Scientist: Here are a bacterial thiol peroxidase and a 69-residue minibinder designed against it.

Target: MNTVTFKGTTMHLSGNQPAVGQKAPDFTLTATDMSPKGLKDFAGKVLVLVSVPSLDTPVCDMEVRRFNKEAAALSDKVRIVAVSCDLPFAQARWCGAAGVSAVQTLSDYKEANFGKAYGVLINELHLLARTIFVVAPDGTLAYSQIVPEVAHEPDYAAALEAVKKLA

Starting binder: QEDEEEEELDEEIEIFLARLIDDYNRLLELYDNGEIDEENVEEMRRYLERILRLYRRRQRRRRRRRRSQ

Here is the predicted structure of the unmutated complex.
Amino acid sequence: MNTVTFKGTTMHLSGNQPAVGQKAPDFTLTATDMSPKGLKDFAGKVLVLVSVPSLDTPVCDMEVRRFNKEAAALSDKVRIVAVSCDLPFAQARWCGAAGVSAVQTLSDYKEANFGKAYGVLINELHLLARTIFVVAPDGTLAYSQIVPEVAHEPDYAAALEAVKKLA
Amino acid sequence: QEDEEEEELDEEIEIFLARLIDDYNRLLELYDNGEIDEENVEEMRRYLERILRLYRRRQRRRRRRRRSQ
């Protein structure tokens, strides 16, 4: 998928998305304590990467709160990570205000290396498209969803079904 | 219509731009409080300045187009 829409306006993605069944591309994201995180930090877990344009917007807020709620019913082998280009301190502020503790936030604000590696950076805005990737414990990409209109919520049921098959 | 969709997007971009400016001001406060170090401040400052330039260029082009219609 090379384009998405944002409020009906066509936007262009930064590159190719990984195919289900390949090894998930690595990344270097920034945690709220400023430490770098990559795939190796989640080895042995089912990793759910949820990208959003910005946590401080209504749809992103609803989405991450939904995943935070759903995390309570999932195995402790599952890690749900929200990825955005928000700065780490802005993500921490959002988590505190929202009462979100089961979903970890990671920032792609540096060179947008997650957005580029997964082909989901919106070039025009330097924001991530709304996507869900599920990475199996062995590092294989097991599921992908790219929401065609950024302002729409994802298909939660399809993503959670993929997670449950792995954990 | 196309004009209504462009107006909605322009409004969203203005909200994103306002947040980026607020983040920059908050960044300086966090540094003064010792919550982030000088290297992190400089990295975040360079990122914010790059993105603010991107958004401001797009907003000026969009506003001129909108006014000339």

How does the binder sit?

Colleague: It lays two helices on the target. Helix 1 runs from the target's F6, T9 and M11, past D56, to F89 and R93. Helix 2 covers the target's M34, L87, Y109, K110, L125 and H126. All structures and binding outcomes here are computed, not measured.

Scientist: Take that design as the parent. Its E8 rests against target K7, while Y47 hydrogen-bonds to the backbone of target C85 and packs on L87, Y109 and H126. What do E8Y and Y47L do together?

Colleague: Predicted affinity decreases sharply, and no reliable pose emerges. Leucine lacks the tyrosine's ring and hydroxyl, a plausible cause, but E8Y may contribute.

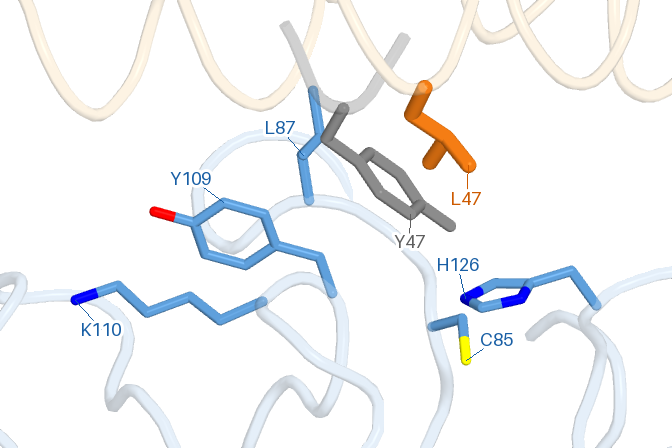
Y47L near target C85, L87, Y109 and H126, with the old side chain gray, the new one orange and target residues blue. Here and below, any dashes link polar atoms that lie close in one sampled model; the text goes by what most predictions agree on, which may be fewer bonds.

Scientist: Binder R19 hydrogen-bonds to target S54 and the D56 backbone, and R50 only grazes target K110 and H126. What about R19W with R50M?

Colleague: That variant comes out far behind in the prediction, with no dependable placement. Tryptophan may be too bulky for the polar loop, though the two mutations can't be separated.

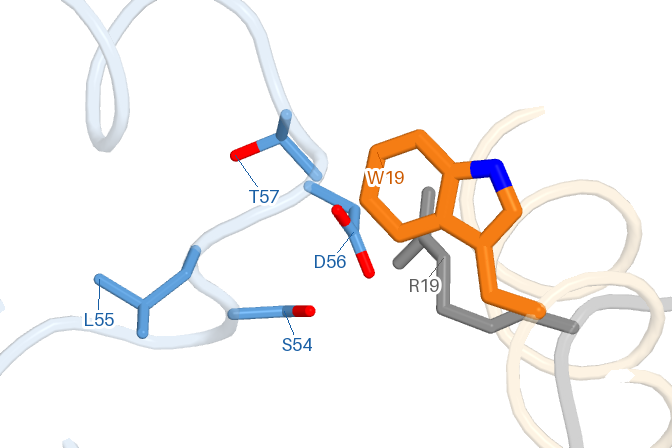
R19W beside target S54, D56 and T57.

Scientist: And L9S with I13Y? The leucine lies on target F6, T9 and M11, the isoleucine on L125.

Colleague: The pair is computed to be strongly unfavorable. Y13 still meets target L125, but S9 keeps only F6, and binder F16 loses target F6 and T57. Thinner packing along this end of helix 1 is the likely cost.

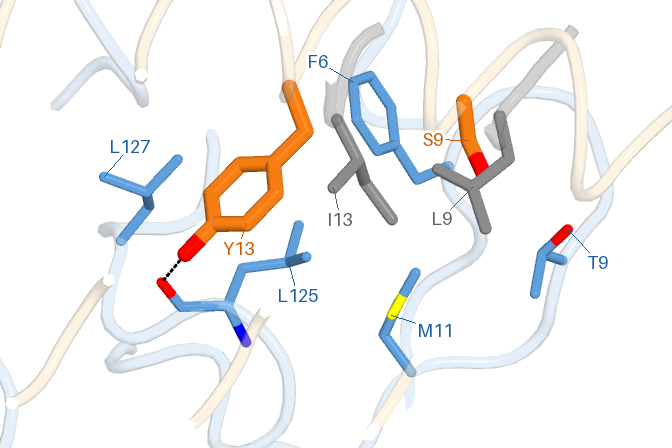
L9S and I13Y with target F6, T9, M11 and L125.

Scientist: Binder Y55 packs on target L125 and hydrogen-bonds to its backbone. How does Y55F fare?

Colleague: It is predicted to be neutral, so the parent stays. The ring remains on L125, which suggests that the lost hydrogen bond adds little.

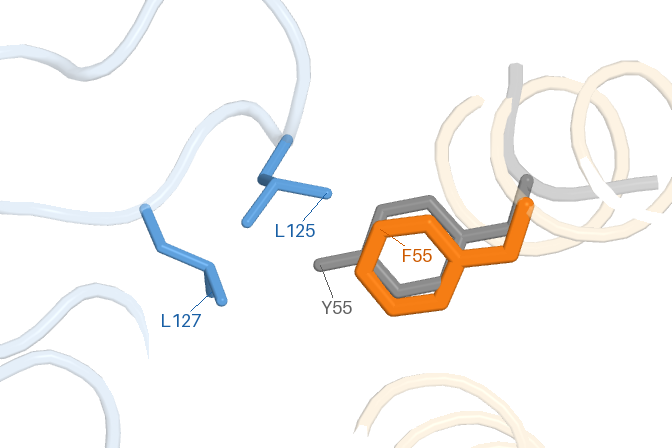
Y55F next to target L125 and L127.

Scientist: What about I51A, where the isoleucine touches target H126?

Colleague: Predicted affinity hardly moves. Alanine makes no steady contact, but binder R50 now meets H126 and Y47 packs on target C85, perhaps compensating. The mutation isn't kept.

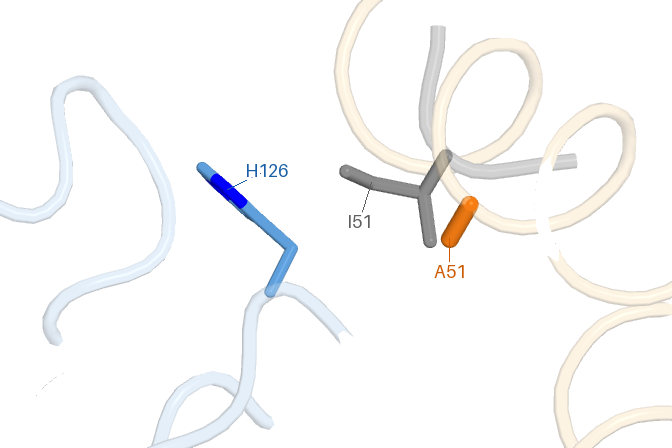
I51A facing target H126.

Scientist: Binder D23 sits against target F89 and forms a salt bridge with R93. What happens with D23T?

Colleague: It is expected to hurt badly, and the pose becomes uncertain. Threonine has no charge to pair with R93, and its branched side chain is less suited to a helix.

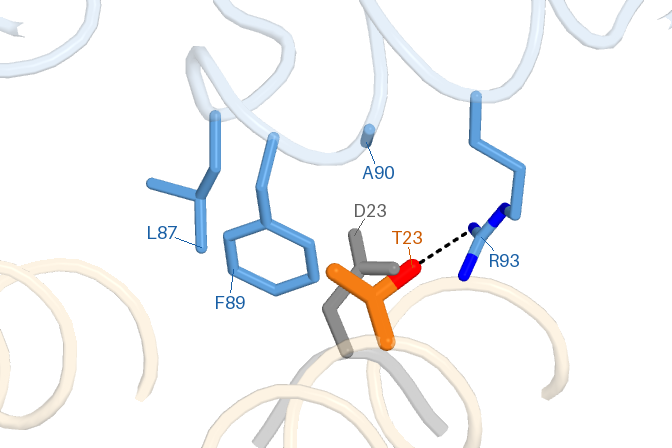
D23T near target F89, A90 and R93.

Scientist: And D23F, putting a ring at that same spot beside F89 and R93?

Colleague: This too is predicted to be highly deleterious, again without a trustworthy pose. A small polar residue and a large aromatic one both fall short, so the aspartate's charge is probably what matters.

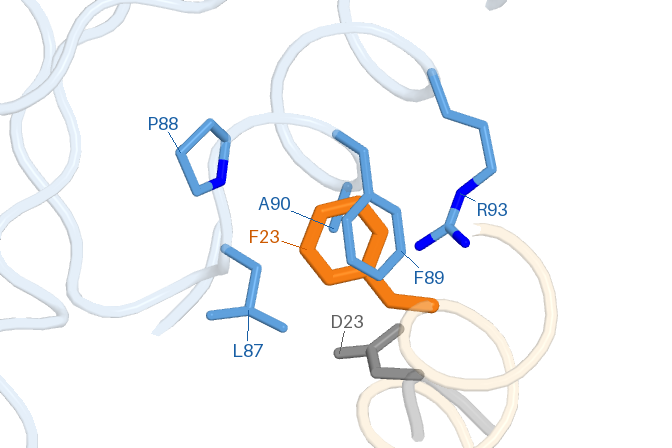
D23F near target P88, F89 and R93.

Scientist: Binder L54 leans on target L125. What does L54Y do?

Colleague: It comes out behind in the prediction. The tyrosine touches target E124 as well as L125, and binder N40 and Y47 gain hydrogen bonds. However, N40 leaves target M34, and binder E43 loses its salt bridge to target K110. The bigger ring may shift how helix 2 sits.

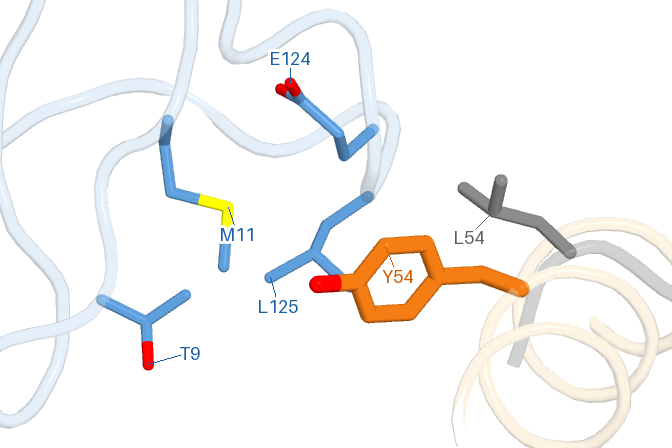
L54Y beside target E124 and L125.

Scientist: Consider I13H with E43R. The isoleucine contacts target L125, and the glutamate pairs with target K110.

Colleague: Predicted affinity drops steeply, leaving no convincing complex. Arginine would face a like charge in K110, and histidine is a more polar neighbor for L125. Either could be responsible.

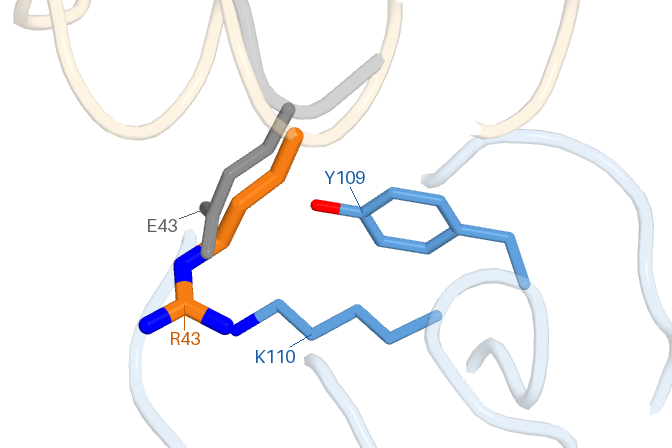
E43R with target Y109 and K110.

Scientist: Binder F16 nestles against target F6, T57 and L127. How about F16Y?

Colleague: The prediction is essentially unchanged, and the parent stands. Tyrosine keeps L127 and trades F6 and T57 for target S54, so this partly polar site seems to have room for a hydroxyl.

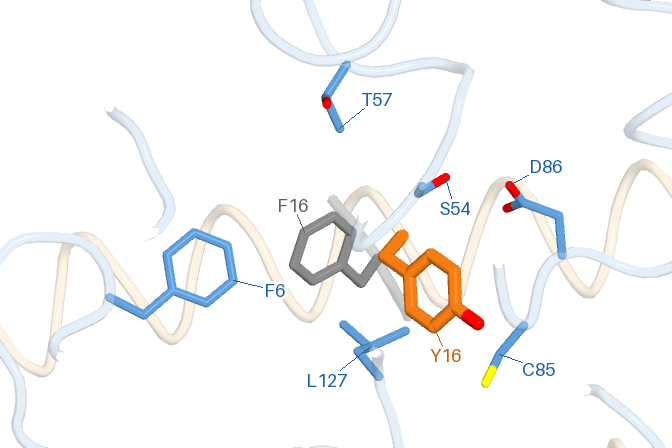
F16Y among target F6, S54, T57 and L127.

Scientist: What of L9W with L27K? Binder L9 covers target F6, T9 and M11, and L27 lies on F89.

Colleague: Together they are computed to be very unfavorable, and the binder finds no clear pose. Tryptophan might crowd the first patch, while lysine brings a charge to a hydrophobic contact near target R93.

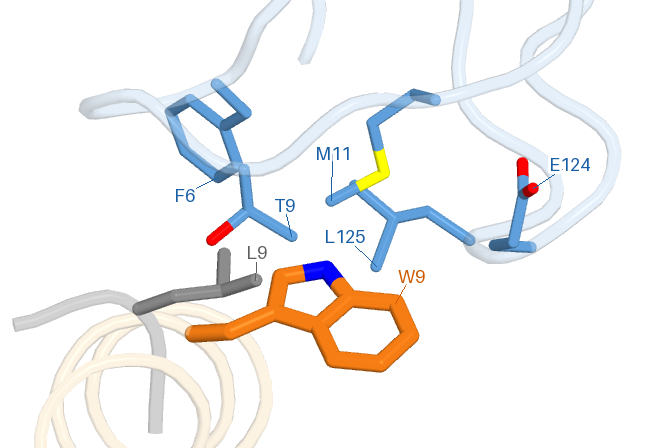
L9W by target F6, T9 and M11.

Scientist: Suppose L9K replaces that leucine on target F6, T9 and M11, while E43G replaces the partner of target K110.

Colleague: That is expected to hurt a great deal, and there is no reliable structure to inspect. Lysine adds charge to a largely nonpolar patch, while glycine removes the salt bridge and may loosen helix 2. Their shares are unknown.

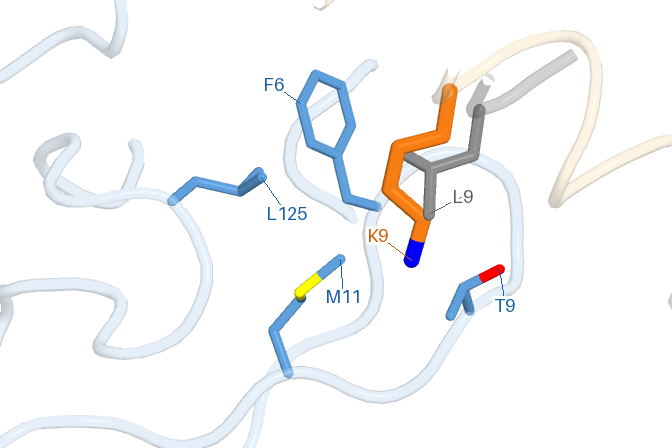
L9K by target F6, T9, M11 and L125.

Scientist: What about R19Q alone, at the arginine that hydrogen-bonds to target S54 and the D56 backbone?

Colleague: Predicted affinity increases, and this variant becomes the parent. Glutamine only brushes S54 and D56, and binder E8 loses target K7, so the contacts don't explain the gain. A smaller, uncharged polar residue may simply be easier to accommodate by this loop.

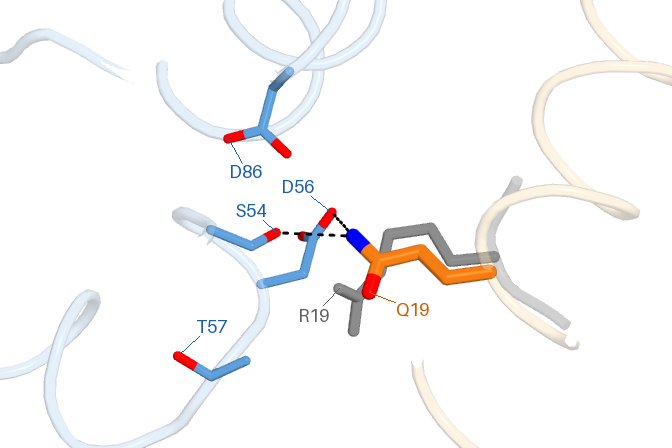
R19Q next to target S54, D56 and T57.

Scientist: On that parent, how do L9F and I36V fare? L9 is the leucine on the target's F6 patch, and binder I36 sits in a loop with no steady target contact.

Colleague: They come out far behind in the prediction, without a credible pose. Since I36V is conservative and off the interface, I suspect a poor fit of the rigid ring at position 9, though I36 could matter to the binder's fold.

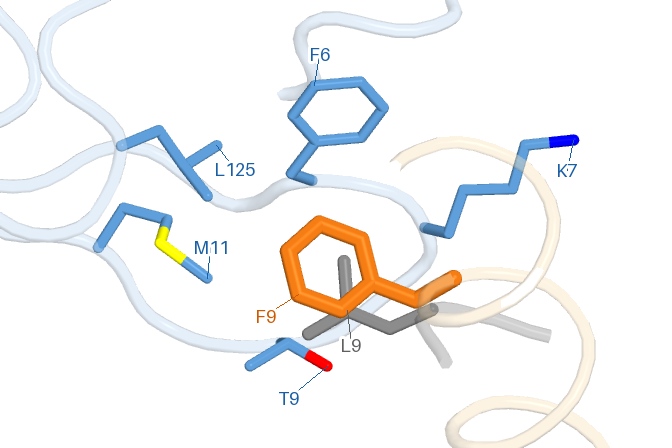
L9F near target F6, T9 and M11.

Scientist: Binder R50 makes only glancing contact with target Y109, K110 and H126. What does R50P do?

Colleague: It is predicted to be severely deleterious. Proline has no steady target contact, and binder Y47 loses H126. Proline cannot donate the backbone hydrogen bond a helix needs, so it probably distorts helix 2.

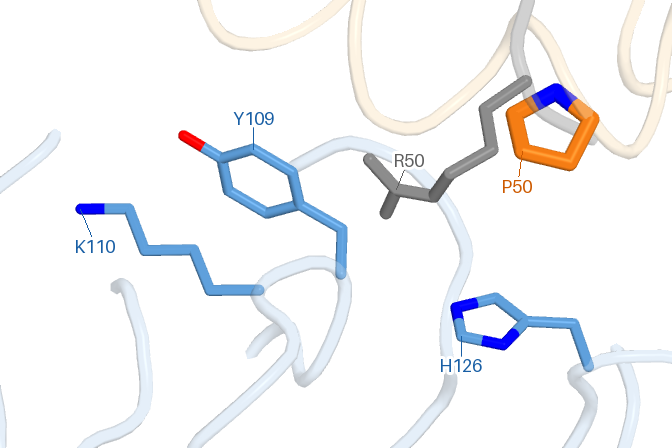
R50P with target Y109, K110 and H126.

Scientist: And E12W with R26E? In this parent, E12 touches target F6, and R26 just skims target F89.

Colleague: The combination is expected to help, and both mutations join the parent. W12 spreads over target F6, P53, T57 and L127, although binder L9, I13 and F16 each give up a contact. E26 packs on F89 and forms a salt bridge with target R93, where the starting design placed a like charge. Broader hydrophobic cover and better charge matching are both plausible reasons, but neither is tested alone.

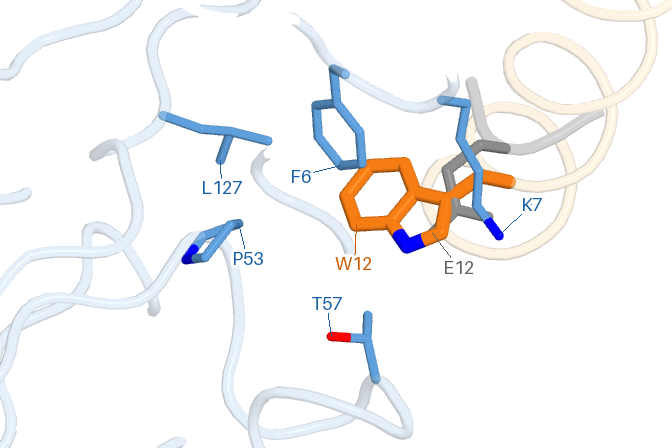
E12W among target F6, P53, T57 and L127.

Scientist: Binder D3 has no lasting target contact, and F16 now rests on target S54 and L127. What about D3A with F16H?

Colleague: They are predicted to be neutral and aren't carried forward. A3 stays off the target, H16 keeps L127, and binder I13 regains target L125. As with tyrosine, a more polar ring seems acceptable at position 16.

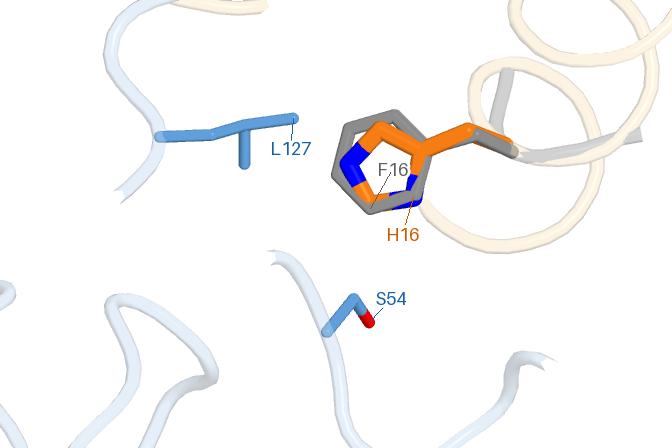
F16H beside target S54 and L127.

Scientist: How does L27V fare, given the leucine's contact with target F89?

Colleague: Predicted affinity decreases. Valine still touches F89, so the contacts offer no clear explanation. Being shorter and less helix-friendly, it may cover the ring less snugly.

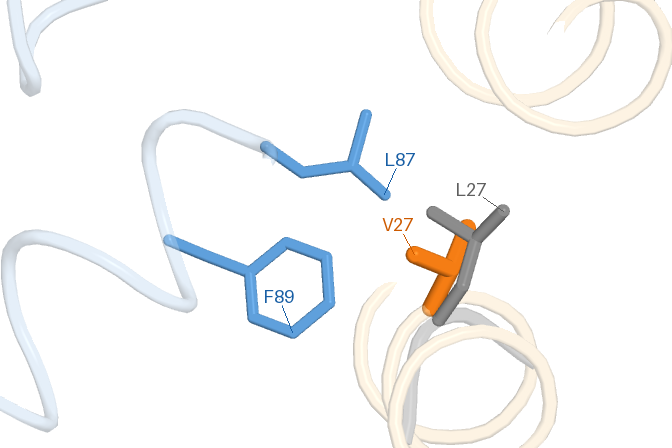
L27V facing target L87 and F89.

Scientist: What about E8Q with L48E? The glutamate lies against target K7, the leucine against target L87.

Colleague: That variant is computed to be deeply unfavorable, with no dependable pose. Burying a carboxylate against L87 is the likelier problem, since binder E8 loses its K7 contact in the R19Q variant, which still comes out ahead. E8Q can't be ruled out, though.

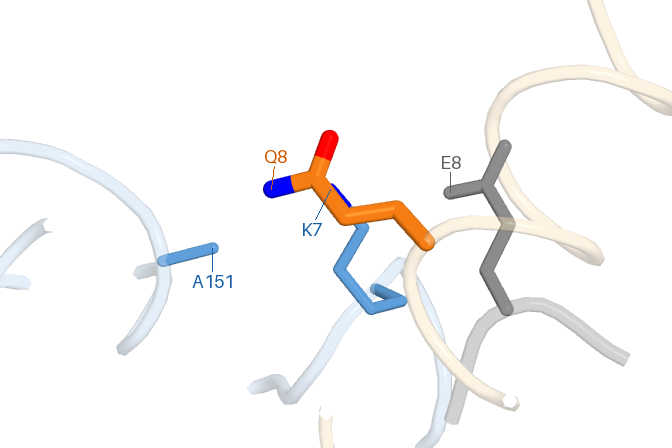
E8Q near target K7 and A151.

Scientist: Which design is best overall?

Colleague: The one carrying E12W, R19Q and R26E. It comes out far ahead of the start in the prediction, with a confidently modelled interface.

Final binder: QEDEEEEELDEWIEIFLAQLIDDYNELLELYDNGEIDEENVEEMRRYLERILRLYRRRQRRRRRRRRSQ

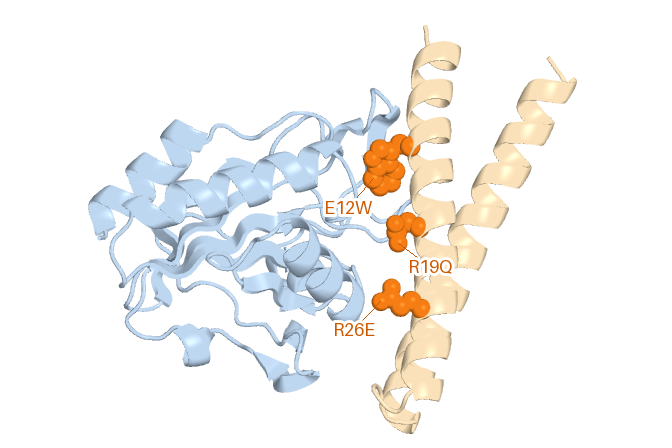
The final complex, with the target pale blue, the binder pale orange and side chains that differ from the start as orange spheres.

Scientist: So what does this target want from a binder?

Colleague: The predictions favor hydrophobic cover around the target's F89 and L87, supplied by binder L27, L30, M44, Y47 and L48, with acidic residues alongside. D23 has the clearest support as a partner for target R93. E26 joins it there, and E43 pairs with target K110.

Around target F6, they favor leucine at binder position 9 and tryptophan at 12, though both are judged only from paired mutations. Position 19 does better with glutamine than arginine, and 54 with leucine than tyrosine. There is latitude elsewhere: 16 accepts several rings, 51 accepts alanine, and 55 can lose its hydroxyl.

The predictions argue against removing the charge at 23, shortening L27 or putting proline into helix 2. More tentatively, avoid charges on the hydrophobic patches and positive residues facing the target's R93 or K110.